The binder covers a surface of an Lrp/AsnC family transcriptional regulator from Aquamicrobium sp. that is formed mainly by a helical stretch, a strand and the loop between them. It is a nanobody, and it met this surface with framework residues as well as its three complementarity-determining regions (CDRs). Every structure and effect described here was computed, and none was measured.

Target sequence: QATALAQAVGASPASCWRRIKLLESRGVLGKTVRLVDPEKVNKGITVICQIKMKSHDHEARTKFEEFINNSTNAIECYSISGEWDYLIIFILENINEFHDFLMNNILQHKSVYNSSSHFALKRVKYSTSIPV

Starting nanobody: QVQLVESGGGLVQAGGSLRLSCGASGTSDPLYSMGWYRQASGKQRELVASITIDGRTNYADSVKGRFTISRDNAKNTVYLQMNSLKPEDTAVYYCKAVERTGGTMDGYWGQGTQVTVSS

Structure prediction before any mutation:
């Protein structure tokens, strides 16, 4: 990895290794992970789900966020501004699985008023790079 | 926009029966799913039963064997037959519908109907 990076940026492998270790020690770089193709693990749909909360107090938000953090099919969740309170990215096998989770878990939650969901048709771009 | 109107709630003695109805207007196509939630005072809202357009049902464990959900797709109406009612079934019952339009899935709520089961 350091050798390939060194070639790409025109630096020595040893210099790249020292720079990587410095960034890790300062907490700038996190752990290395491998990316998984969802289709090859039978996760064939992506759902973009927006949530409107019935109550916005601190306890309600904390309990809802804890529920989402414990939901294995939710891979991203943002508290957002505007009409909706949260945006959640789900990766699931199929539409019926999402519908059942919606009915049994999301809409049953005390603090949730309603949801609006969109099924992603194509992932046009996905990047873990941060432009610096 | 889909609108839902519940009917059939009321007061009943334990062991009795009620039938709830919920009609949907504002769409000519059958809804993807319809169902019932309930919320007792001071409790979390709970899914009671749901039914999809193709007839797949789901029930809360607390009502299995006592409640039956059905739908009439031509009328966009869902029914909940509630038998062997218990005081624990006392709640406001809300109709819920899910509309699927192309690549979206949107929910609608009714205003609720009170069911009270006296001992």

Residues are numbered sequentially along each chain, not by an antibody convention. Each variant was built from the best design so far and compared with it.

## Position 52

Thr52Val, in CDR2, left predicted binding about the same and was not kept. Threonine only grazed His99 on the target helix, as did the similarly shaped valine, suggesting that the hydroxyl contributed little.

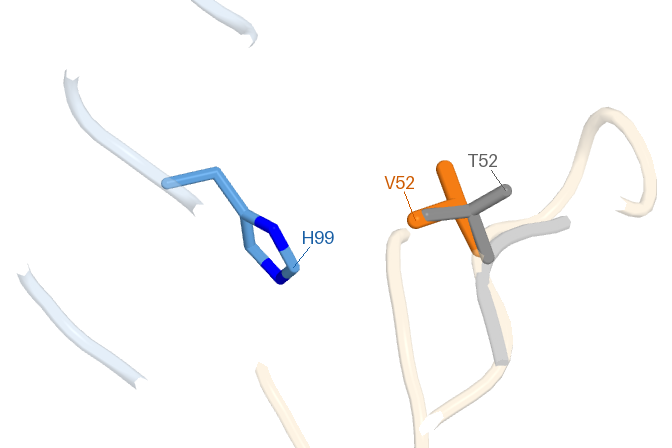
Thr52Val beside target His99, with the old side chain gray, the new one orange and the target residue blue. Dashes in these pictures mark polar contacts in a single prediction; some don't hold up in repeat predictions, and the text doesn't count them.

## Position 58

Asn58Lys, in CDR2, was predicted to diminish binding and was dropped. Asparagine had hydrogen-bonded to target Asn104, whereas the lysine variant could not be placed reliably. Lysine's length or charge may have suited the site poorly.

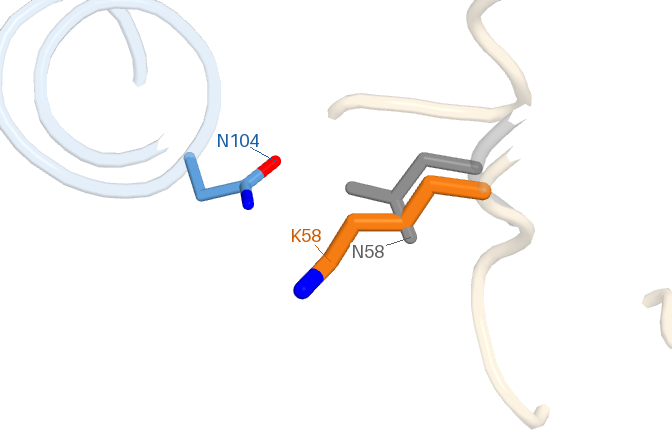
Asn58Lys with target Asn104.

## Position 105

Met105Tyr, in CDR3, was computed to be strongly unfavorable, so methionine stayed. Its side chain lay against target Phe98 and Phe119 while its backbone paired with target Ser117. The variant had no dependable binding geometry, perhaps because a rigid ring could not fit where the flexible methionine did.

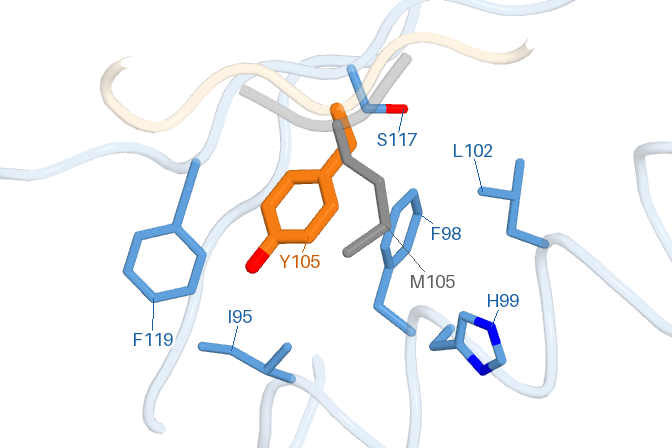
Met105Tyr among target residues including Phe98, Ser117 and Phe119.

## Position 103

Gly103Ala, in CDR3, was predicted to boost binding and was carried forward. The backbone hydrogen bond to target Phe119 persisted, and the new methyl group reached target Leu121. This added nonpolar contact probably helped, as may alanine's lower backbone flexibility.

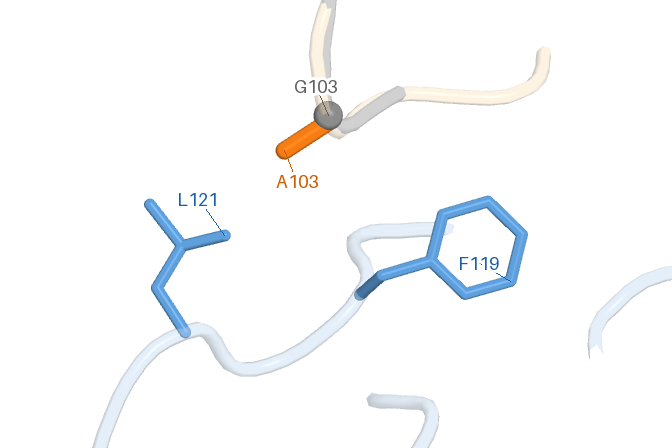
Gly103Ala with target Phe119 and Leu121.

## Position 105

Met105Val gave a much poorer predicted binder and was discarded. No reliable arrangement emerged to replace methionine's contacts with the two target phenylalanines. Valine is nonpolar but short and branched, so hydrophobicity alone appeared insufficient here.

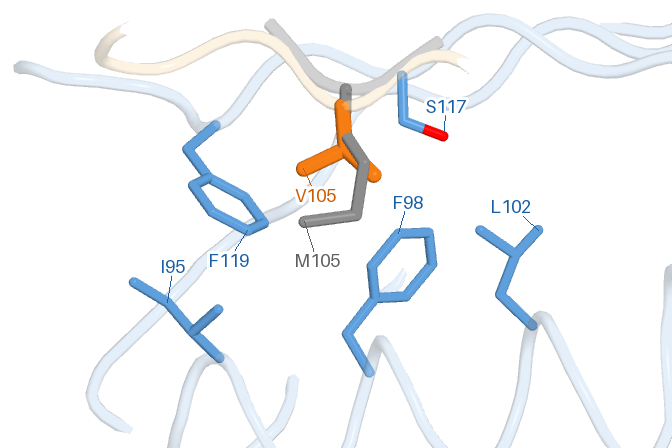
Met105Val near target Phe98, Leu102 and Phe119.

## Position 96

Lys96His, at the base of CDR3, was expected to enhance affinity and was adopted. Histidine preserved lysine's packing against target Met103 and Leu107 but lost its hydrogen bond to target Asn114. The contacts alone did not explain the gain; a largely neutral ring may be easier to bury beside nonpolar residues than a charged amine.

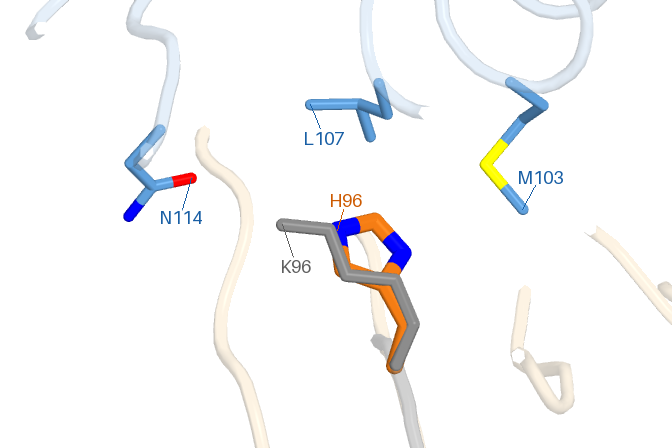
Lys96His with target Met103, Leu107 and Asn114.

## Positions 33 and 105

For Ser33Thr + Met105Gln, the predicted effect was strongly negative, and neither substitution was kept. Ser33 in CDR1 had hydrogen-bonded to target His99, and Met105 had rested on the target phenylalanines, but the variant's placement was uncertain. A polar amide in that aromatic site was a plausible cause, although the two substitutions were not separated.

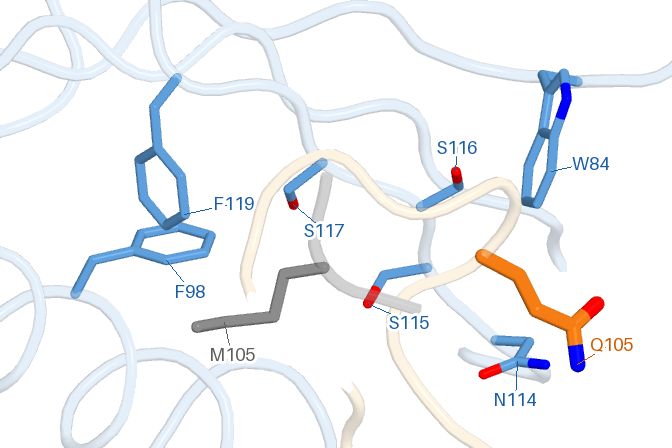
Met105Gln, with the variant overlaid on the earlier design's pose, near target Phe98, Ser117 and Phe119.

## Position 32

Tyr32Arg, in CDR1, was expected to reduce affinity sharply and was rejected. Arginine still hydrogen-bonded to target Asn96 but lacked tyrosine's packing against target His99. The aromatic ring therefore seemed more valuable than the hydrogen bond, though the added charge may also have cost something.

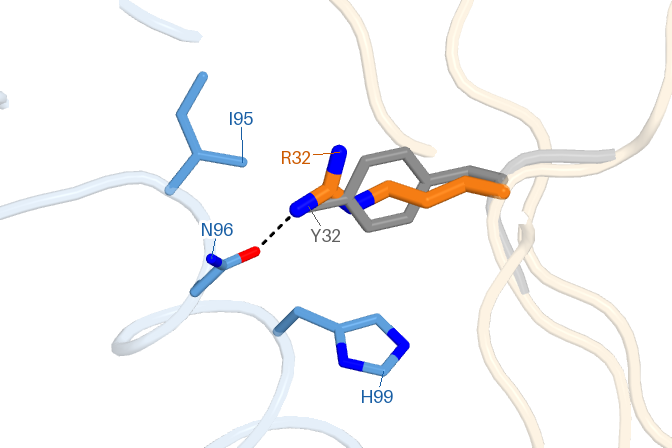
Tyr32Arg with target Ile95, Asn96 and His99.

## Position 33

Ser33Ala was computed to be unfavorable, and serine remained. Alanine touched target His99 but had no hydroxyl to bond with it. That loss apparently outweighed a new hydrogen bond between binder Thr104 and target His118.

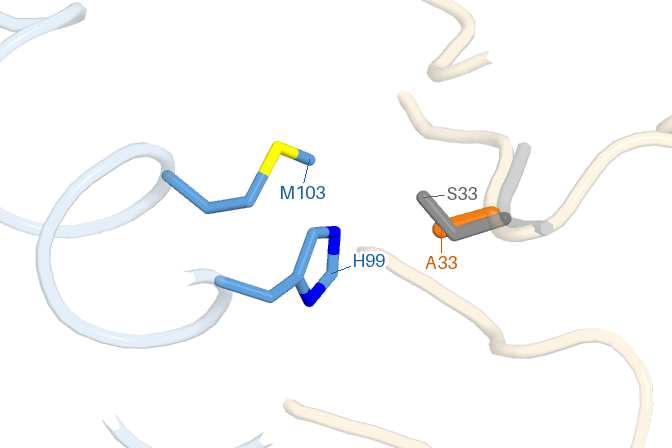
Ser33Ala beside target His99 and Met103.

## Position 58

Asn58Pro was neutral for predicted binding and was not retained. Proline gave up the hydrogen bond to target Asn104 and made no lasting contact of its own. The bond thus seemed dispensable, pointing to lysine itself as the source of the earlier penalty.

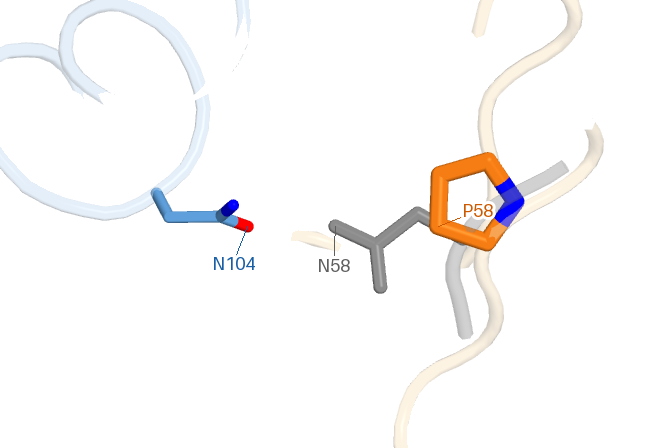
Asn58Pro with target Asn104.

## Position 50

With Ser50Ala, in CDR2, expected affinity hardly moved, and the best design so far stood. Both small side chains merely brushed target Met103, so removing the hydroxyl presumably disturbed little.

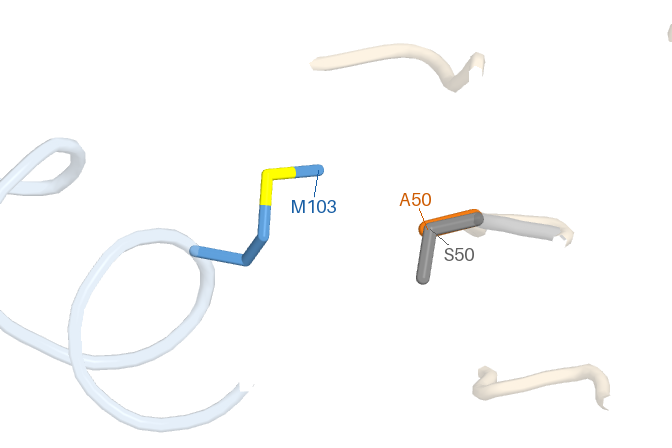
Ser50Ala beside target Met103.

## Position 106

Asp106Asn, in CDR3, had no appreciable predicted effect and was set aside. The amide hydrogen-bonded to target Ser116 as the carboxylate had, suggesting that the charge was unnecessary. Binder Thr104 gained a hydrogen bond to target His118 without evident benefit.

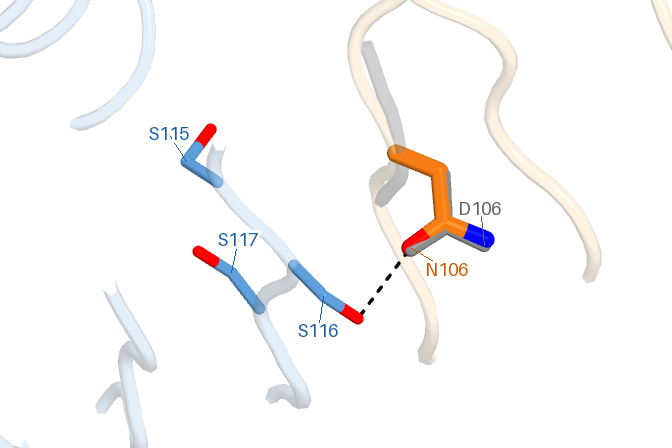
Asp106Asn alongside target Ser115, Ser116 and Ser117.

## Position 107

Gly107Ser, in CDR3, yielded a better predicted binder, which became the best design so far. Serine kept glycine's backbone hydrogen bond to target Asn114, bonded to the same residue through its hydroxyl, and paired backbone to backbone with target Ser115. Binder Tyr37 also gained contact with target Gln108. Fuller pairing of CDR3 with the target strand was the likely benefit.

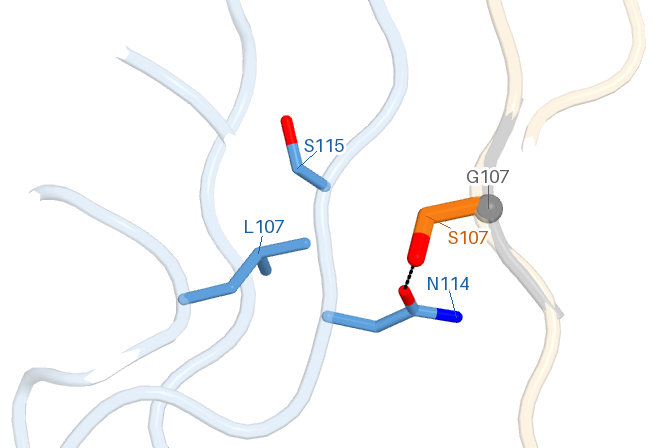
Gly107Ser with target Leu107, Asn114 and Ser115.

## Positions 50 and 98

Ser50Trp + Val98Leu, in CDR2 and CDR3, had a positive predicted effect, and both were carried forward. Where serine had scarcely reached the helix, tryptophan spread across target His99, Asp100 and Met103 and hydrogen-bonded to target Asn104. Leucine exchanged valine's contact with target His99 for target Leu102 and Met103.

Nearby, binder Thr52 and Arg56 gained packing against target His99 and Asn96, respectively. Binder Leu47 shifted from target Met103 and Gln108 to Asn104, and binder Tyr32 lost its hydrogen bond to target Asn96. The larger side chains probably filled space over the helix, but neither could be credited individually.

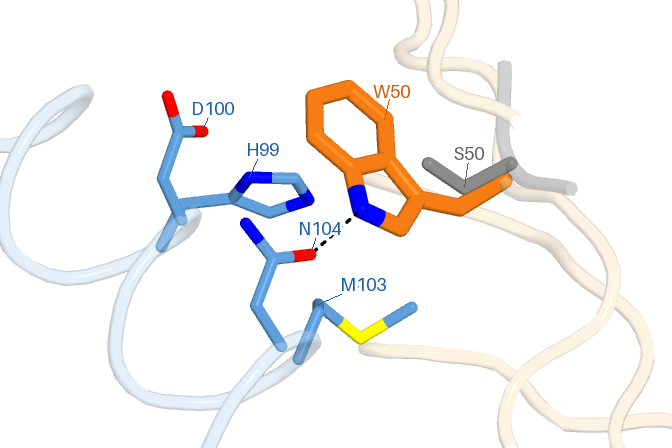
Ser50Trp with target His99, Asp100, Met103 and Asn104.

## Position 106

Asp106Asn, repeated in this new background, was again computed to be neutral and was not kept. As before, the hydrogen bond to target Ser116 survived, and binder Thr104 formed one with target His118.

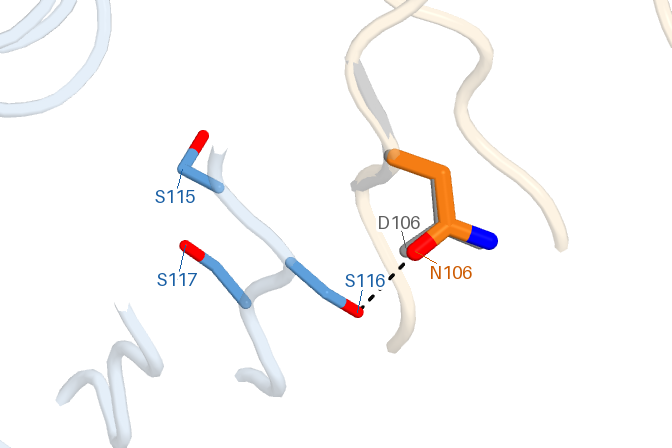
The repeated Asp106Asn substitution with target Ser115, Ser116 and Ser117.

## Position 29

Asp29Ser, in CDR1, made little difference to predicted binding, so aspartate stayed. Neither residue held a persistent contact with the target, which probably explained the tolerance.

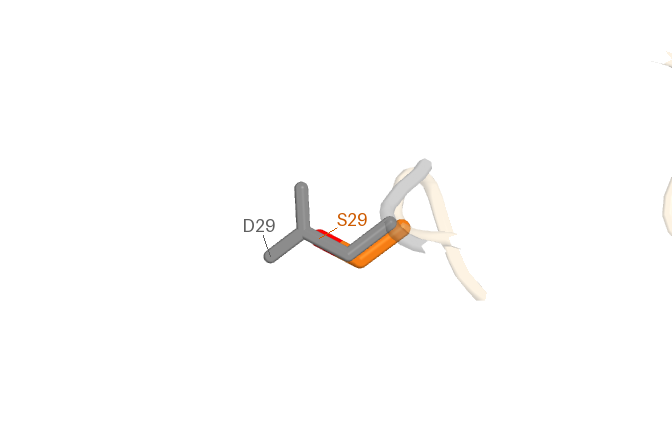
Asp29Ser, with no target residue near enough to be drawn.

## Position 58

Asn58Gln left expected affinity essentially unchanged and was not adopted. The longer amide still hydrogen-bonded to target Asn104, and its extra reach seemed to offer nothing.

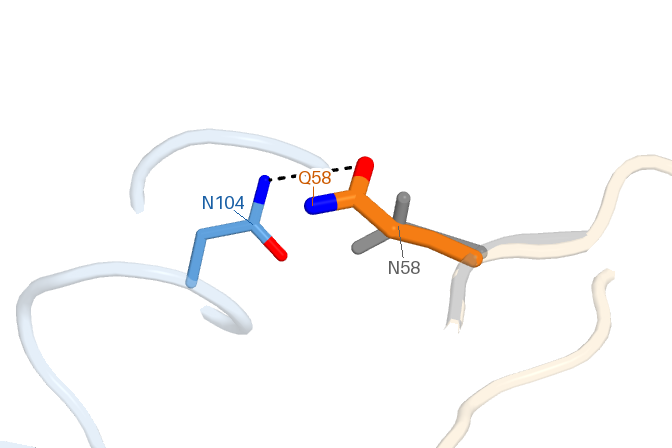
Asn58Gln with target Asn104.

## Recognition of this surface

The best design overall carried Ser50Trp + Lys96His + Val98Leu + Gly103Ala + Gly107Ser. It was a far better predicted binder than the starting nanobody, and its interface was modelled with confidence.

Final nanobody: QVQLVESGGGLVQAGGSLRLSCGASGTSDPLYSMGWYRQASGKQRELVAWITIDGRTNYADSVKGRFTISRDNAKNTVYLQMNSLKPEDTAVYYCHALERTGATMDSYWGQGTQVTVSS

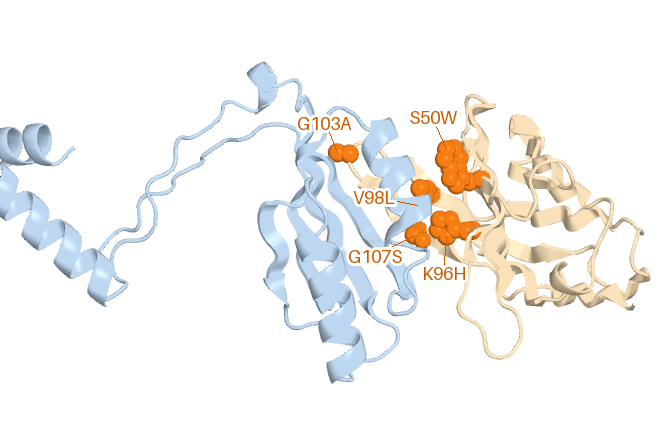
The whole final complex, with the target pale blue, the binder pale orange and the side chains that differ from the start as orange spheres.

Along the target strand, the predictions favor a CDR3 whose backbone pairs with target Ser115, Ser117 and Phe119. They prefer small side chains to glycine at binder positions 103 and 107: alanine to touch target Leu121, and serine to bond with target Asn114. Between them, binder position 105 is best served by the long, flexible, nonpolar methionine against target Phe119.

Over the helix, they favor an aromatic residue at binder position 32 and a small hydroxyl at 33, both facing target His99, and histidine over lysine at 96, beside target Met103 and Leu107. Bulky binder Trp50 and Leu98 are supported as a pair. Framework residues, including binder Tyr37, Arg45, Leu47 and Trp109, also contact the target but were never varied.

The substitutions to avoid on the binder, by these predictions, are tyrosine or valine at 105, glutamine there together with threonine at 33, arginine at 32, alanine at 33 and lysine at 58.